User: How can a binder cover a greasy patch on a protein's helices while also accommodating the glutamates and lysines around it? That is the problem posed by this DUF1858 domain-containing protein from the Parcubacteria group.

Target sequence: MTIKKSKLKNKITKDMLLGNIAQQYPEVGEFLKEAYGLQCIGCFANVIDSFEAGMRVHGYKDKDITMALKLVNALL

Starting minibinder, 75 residues: PKTVNVTVEYTLDGEVKTVTLTVEVDDLLEAAVDAILQLDDGKGMRVTVDESDEEVEAAVRPIRILLKLRQRKLQ

Predicted structure:
Amino acid sequence: MTIKKSKLKNKITKDMLLGNIAQQYPEVGEFLKEAYGLQCIGCFANVIDSFEAGMRVHGYKDKDITMALKLVNALL
Amino acid sequence: PKTVNVTVEYTLDGEVKTVTLTVEVDDLLEAAVDAILQLDDGKGMRVTVDESDEEVEAAVRPIRILLKLRQRKLQ
Repeated sequence: MTIKKSKLKNKITKDMLLGNIAQQYPEVGEFLKEAYGLQCIGCFANVIDSFEAGMRVHGYKDKDITMALKLVNALL
Repeated sequence: PKTVNVTVEYTLDGEVKTVTLTVEVDDLLEAAVDAILQLDDGKGMRVTVDESDEEVEAAVRPIRILLKLRQRKLQ
């Protein structure tokens, strides 16, 4: 059996604000906290951090950010 | 490059099916996402690997969390 590569439609983008993402998609906020340790999701302190900026603050690099975007969009 | 065998257990029309993929550890996460999107119907997908070293477990952990949350959401 062959698993073909799929192309996700990205409803969540790297430029979207983490506060807005967590508000609109609570399950995505939970995933980011649990899988990537982004404890600030839903906190006032980081409401203006974009997805990319929040990931970089926690030490994640471009490859990690790209993969995390795929994972959160797969959750929708 | 190190490779691992990834076994995906999924449900199709009420029957439990399995598929085994051989992938490089660097590609494990992307391959697992592709399998989830093509096969997971929310009724209980399991992803297991035949290696348990630290590198492989770190790569698999986000997938296990994703599957847990998908199952909760899709029910």

Model: The structures and binding effects here are all model predictions, so experiments might show something different. At the start, the binder's first helix lays L29 and V33 against target L71. Its second helix covers target F31 and L75 with I65, L66 and L69, while K68 and R72 pair with target E34 and E30. Each candidate is compared with the reference, meaning the best design so far.

User: Would you expect V33L/A35V/I65V to help this binder engage the target?

Model: Yes, it is predicted to help, and it becomes the reference. In the first helix, the longer L33 keeps target L71 and also reaches K70, while V35 gives up a faint touch on target I3. In the second, the smaller V65 still covers target F31, E34 and A35. Binder L39 loses target M1. Leucine's reach may explain the gain, but no mutation is tested alone.

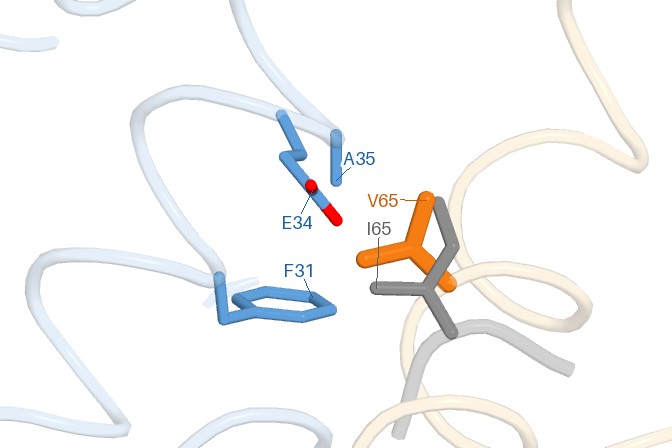
I65V beside target F31, E34 and A35, with the old side chain gray, the new one orange and target residues blue. Here and below, any dashes link polar atoms that lie close in one sampled model; the discussion ignores those that don't recur across predictions.

User: Rate E30Y/R61E as positive, negative or null for affinity.

Model: Negative, by prediction. Binder Y30 still lies against target M67 and K70 but cannot keep glutamate's salt bridge to that lysine. In the second helix, E61 loses arginine's light contact with target E34 and A35, and binder D26 also lets go of target K63. Poorer charge matching is a plausible cause.

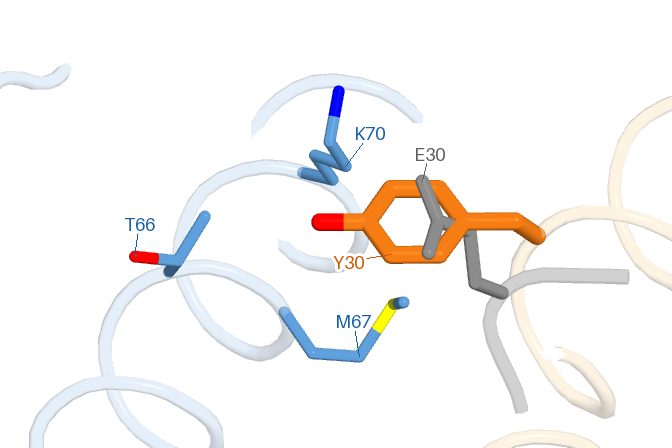
E30Y with target T66, M67 and K70.

User: Is D26Y/K73F predicted to improve on the reference?

Model: No, it is a predicted step backward. In the first helix, Y26 rests against target K63 without the former backbone hydrogen bond. Near the binder's end, F73 leans on target E27, where lysine makes a salt bridge as well as a hydrogen bond to the target L75 backbone. Aromatic contact seems a poor exchange for these polar links.

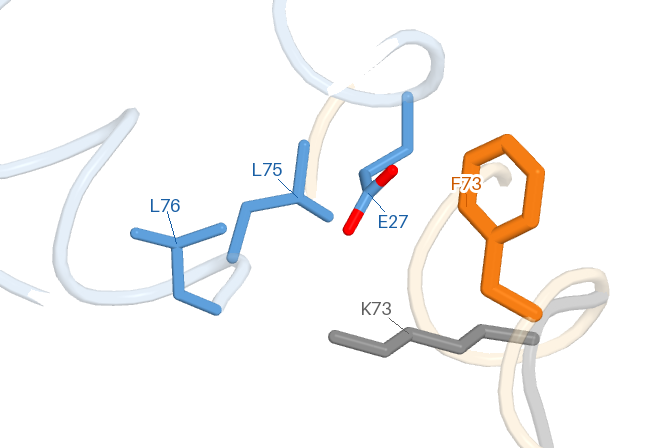
K73F with target E27, L75 and L76.

User: After K2R/V16P, how well does this binder bind?

Model: Probably better than before, according to the prediction, so both mutations carry forward. Neither binder position, 2 in a loop or 16 in the second strand, holds a steady target contact before or after. The contacts do not explain this gain.

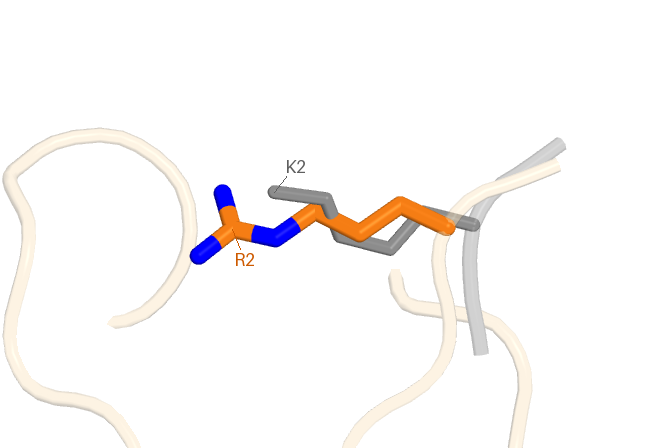
K2R, with no target residue near enough to draw.

User: Would you expect L66I/L69Y to help engagement?

Model: No, it is expected to hinder engagement greatly. In the second helix, I66 trades target A74 for F31. Binder Y69 keeps leucine's partners, reaches target E27, and hydrogen bonds to target E34 and the F31 backbone. More contact need not mean a better fit: a bulky ring with a hydroxyl may suit this patch poorly, though I66 could share the blame.

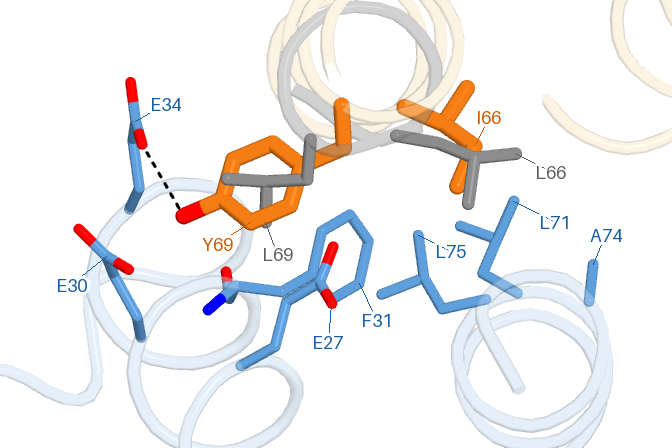
L66I/L69Y with target E27, E30, F31, E34, L71, A74 and L75.

User: Is D26E/L66G positive, negative or null for affinity?

Model: Strongly negative, as modelled. Binder L66 nestles against target L71, A74 and L75, whereas glycine only grazes F31 and L75. Binder L69 also loses target L75, and E26 loses the backbone hydrogen bond with target K63. Glycine probably leaves a hole in the hydrophobic interface and may loosen the helix.

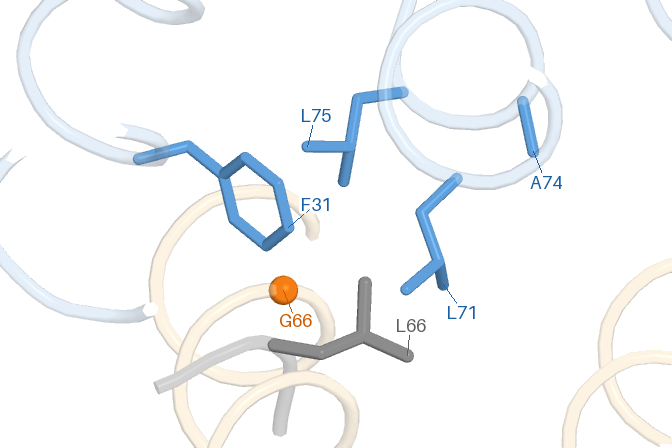
L66G with target F31, L71, A74 and L75.

User: Is Q38E/K68R an improvement on the reference?

Model: Yes, a predicted improvement, and it becomes the new reference. In the first helix, E38 brushes target K7, where glutamine has no steady partner. In the second, R68 preserves lysine's salt bridge to target E34. An acid near the target's lysine-rich start could help, as could arginine's broader charged group, but their effects cannot be separated.

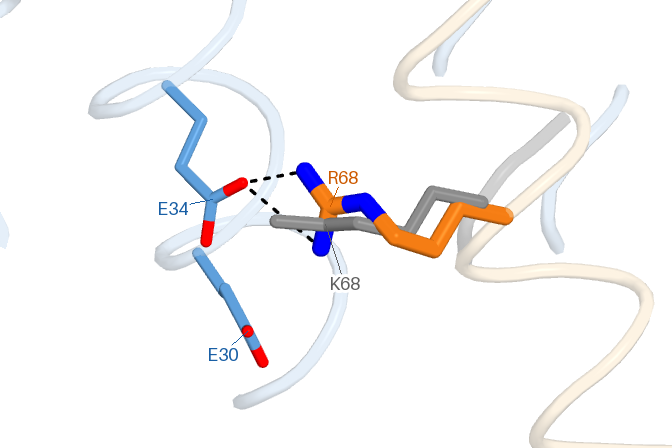
K68R with target E30 and E34.

User: How well does it bind after L29N/D40R/V60A?

Model: Less well, the prediction suggests. Binder L29 spans target M67 and L71, but the polar N29 keeps only M67. Binder D26 and E30 also lose their contacts with target K63 and M67, respectively. Binder positions 40 and 60 have no steady target contact either way, so lost hydrophobic cover at 29 is the most visible explanation.

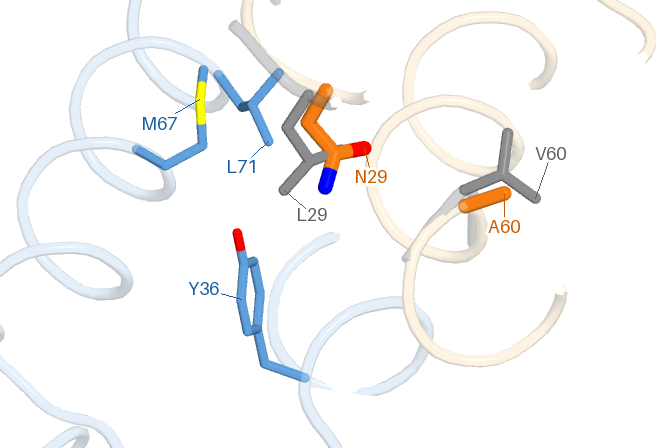
L29N/V60A with target Y36, M67 and L71.

User: Should E38V/P62R/V65G help the binder engage?

Model: No, a large loss is predicted. Binder G65 only skims target F31, abandoning valine's cover of F31, E34 and A35, and V38 loses target K7. Binder R62 keeps proline's partners, target A35 and Y36, and adds hydrogen bonds to target Y60 and the A35 backbone. Elsewhere, binder D27 and R70 lose polar links. The new bonds apparently cannot offset these losses.

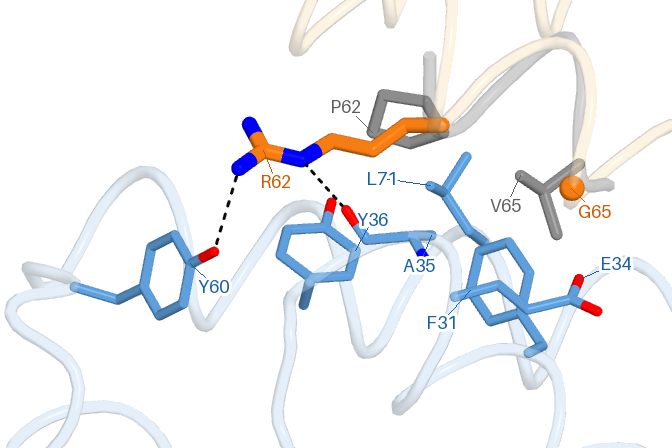
P62R/V65G with target F31, E34, A35, Y36, Y60 and L71.

User: Rate L33T/R61S for affinity.

Model: Most likely negative, as computed. Binder T33 touches target M67, K70 and L71 but offers less nonpolar surface than leucine. Binder S61 loses arginine's hydrogen bond to the target E34 backbone and its contact with A35. Target K70 also switches its salt bridge from binder E30 to D34. Either shortened side chain could be responsible.

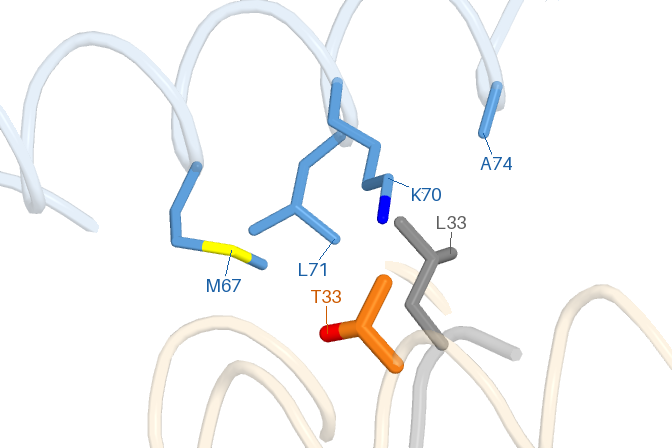
L33T with target M67, K70, L71 and A74.

User: Does E38D/R70I improve on the reference?

Model: No, it is modelled as a step backward. Binder D38 exchanges a glancing contact with target K7 for equally faint ones with M1, I3 and K4. In the second helix, I70 lies against target L75 but cannot donate arginine's hydrogen bond to the target A74 backbone, which may be the more useful interaction.

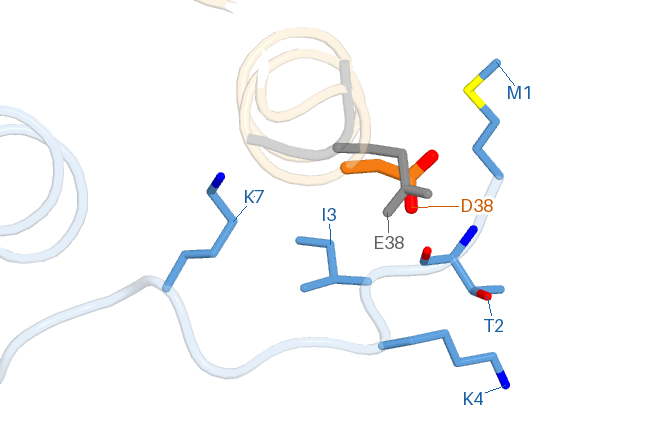
E38D with target M1, T2, I3, K4 and K7.

User: After E30W/L33Y, how well does it bind?

Model: Far less well, by prediction. Binder W30 spreads over target T66, M67 and K70 but forfeits the salt bridge to K70. Binder Y33 adds target M67 to leucine's partners. These rings sit about a helical turn apart, so crowding may compound the loss of charge pairing.

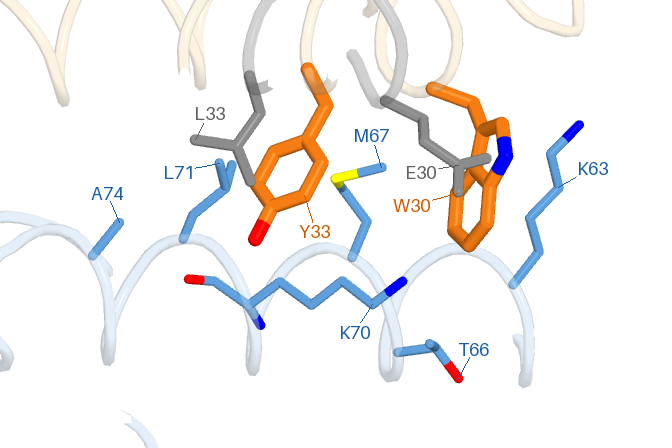
E30W/L33Y with target K63, T66, M67, K70, L71 and A74.

User: Would you expect L69F/K73G to help?

Model: No, it is predicted to hinder engagement severely. Binder F69 retains target E30, F31 and L75 and adds E34, while G73 loses the hydrogen bond to the target L75 backbone. Binder R72 loses its salt bridge to target E30, and binder P62 slips off target A35. The ring may displace its neighbors, or glycine may fray the helix end.

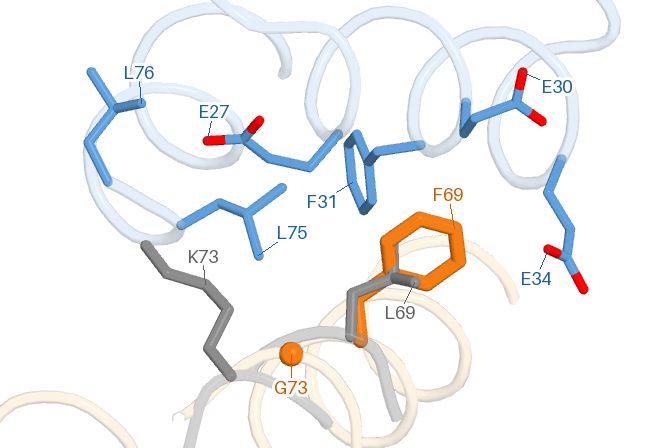
L69F/K73G with target E27, E30, F31, E34, L75 and L76.

User: Is L33Q/K73H positive, negative or null?

Model: The expected effect is strongly negative. Binder Q33 contacts target M67 and K70 but leaves L71, and H73 fails to hold the target L75 backbone as lysine does. An amide is probably a poor substitute for leucine over a greasy surface, although the change at 73 may contribute too.

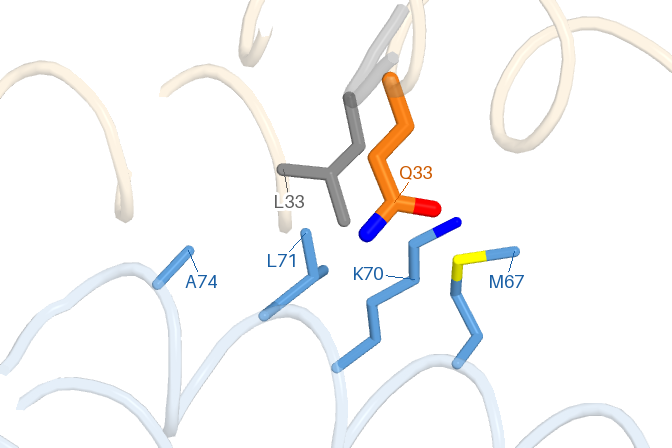
L33Q with target M67, K70, L71 and A74.

User: Is L33Y/V65G predicted to be an improvement?

Model: No, it is a large predicted step backward. This candidate cannot be placed reliably on the target, so its contacts are unknown. In the reference, L33 covers target K70 and L71, and V65 covers target F31, E34 and A35. Enlarging one and stripping the other may unseat both helices.

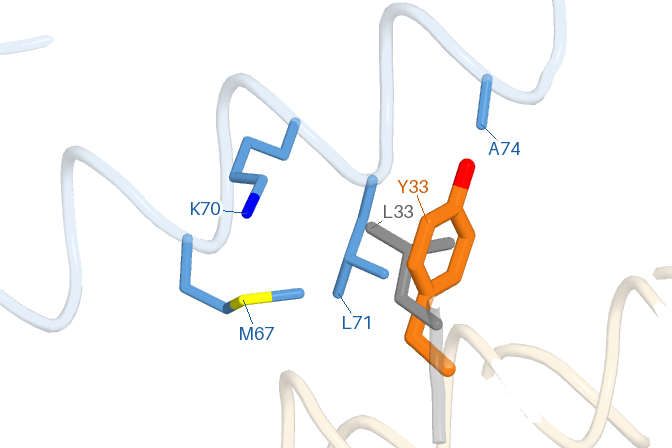
L33Y with target M67, K70, L71 and A74.

User: How well does it bind after R61Q/L66Y?

Model: It is expected to bind less well. Binder Q61 keeps the hydrogen bond to the target E34 backbone, and Y66 keeps target L71, A74 and L75. The losses lie elsewhere, between binder E30 and target K70 and between binder R70 and the target A74 backbone. Tyrosine's bulk may shift the binder enough to break those links.

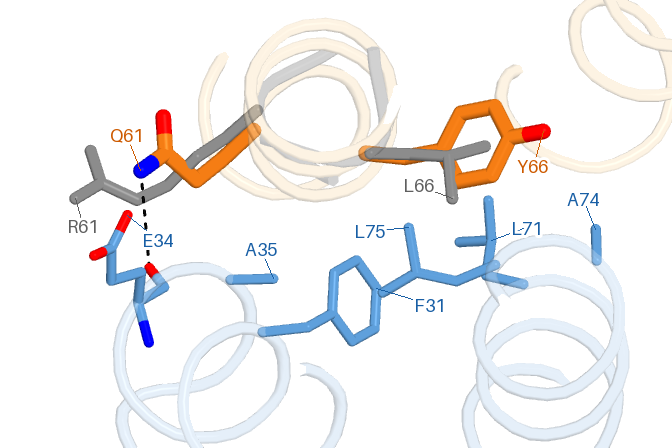
R61Q/L66Y with target F31, E34, A35, L71, A74 and L75.

User: Would E38D/L66V help engagement?

Model: No, it is predicted to hinder it. Binder D38 swaps the light touch on target K7 for a salt bridge to K4. The shorter V66 gives up target A74 and meets F31, as binder P62 now does too. Valine may fill leucine's space poorly, but D38 also appears in an earlier losing candidate and cannot be cleared.

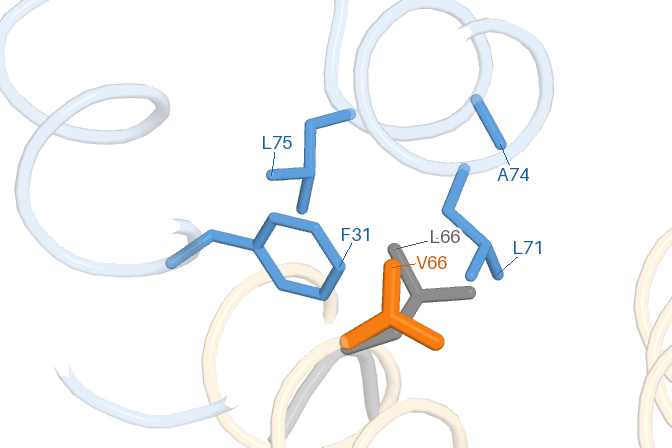
L66V with target F31, L71, A74 and L75.

User: Rate E30S/I63L as positive, negative or null.

Model: Negative, according to the prediction. Binder S30 loses the salt bridge to target K70 and scarcely reaches M67. In the second helix, L63 loses isoleucine's marginal contact with target L71. Small and aromatic replacements at binder 30 all appear in losing candidates, suggesting that glutamate's charge matters, though none is tested alone.

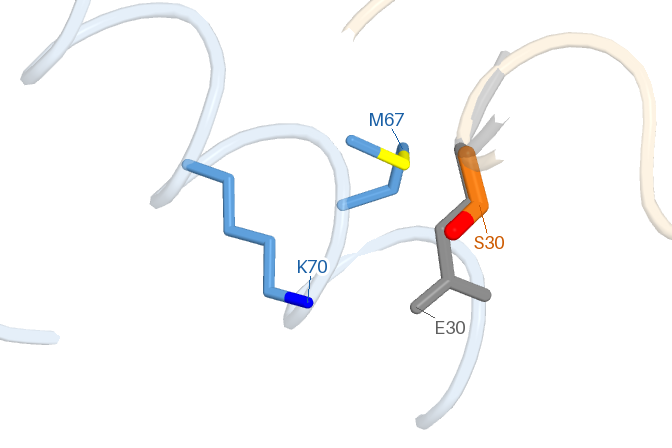
E30S with target M67 and K70.

User: Does D26E/D40R/L74N improve on the reference?

Model: No, the computed result is a step backward. Binder E26 only brushes target K63, without the backbone hydrogen bond, and binder R70 releases the target A74 backbone. Binder positions 40, in a loop, and 74, in the second helix, have no steady target contact before or after. The longer acid may fit less neatly, but indirect effects are possible.

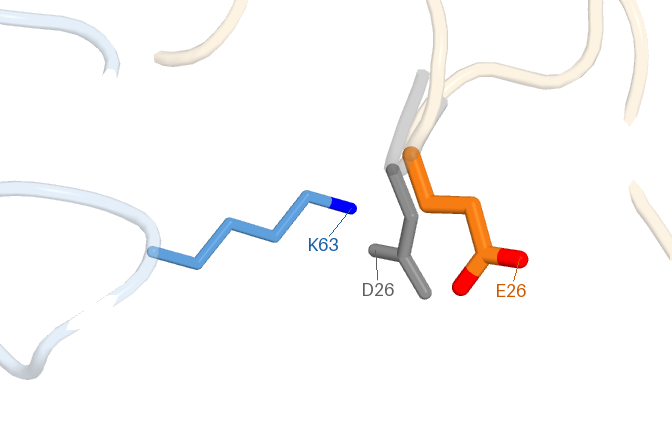
D26E with target K63.

User: Which design is best overall?

Model: The one carrying K2R/V16P/V33L/A35V/Q38E/I65V/K68R. It is predicted to bind far better than the start, and its interface is modelled with confidence.

Final sequence: PRTVNVTVEYTLDGEPKTVTLTVEVDDLLEAALDVILELDDGKGMRVTVDESDEEVEAAVRPIRVLLRLRQRKLQ

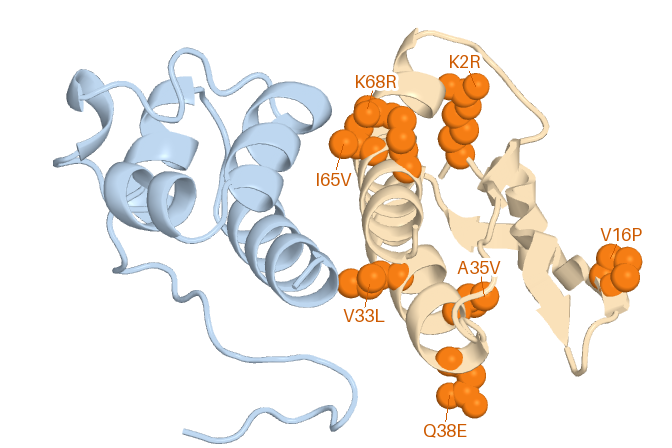
The final complex, with the target pale blue, the binder pale orange and side chains that differ from the start as orange spheres.

User: What does this target want from a binder?

Model: The predictions favor medium-sized aliphatic side chains at the center. Binder L29 and L33 cover target M67, K70 and L71, while binder V65, L66 and L69 cover the surface around target F31, A35, A74 and L75. Binder P62 sits against target A35 and Y36.

Around that center, they favor complementary charges: binder D27 and E30 facing target K63 and K70, and binder R68 and R72 facing target E34 and E30. Binder R61, R70 and K73 supply long hydrogen bond donors to the target's backbone, and the backbone of binder D26 bonds to target K63.

Because the mutations come in groups, each preference is an inference. Still, the predictions argue against aromatic rings, glycine or polar side chains at the central aliphatic positions, against replacing binder L66 even with isoleucine or valine, and against trading the rim's salt bridges and hydrogen bonds for extra surface contact.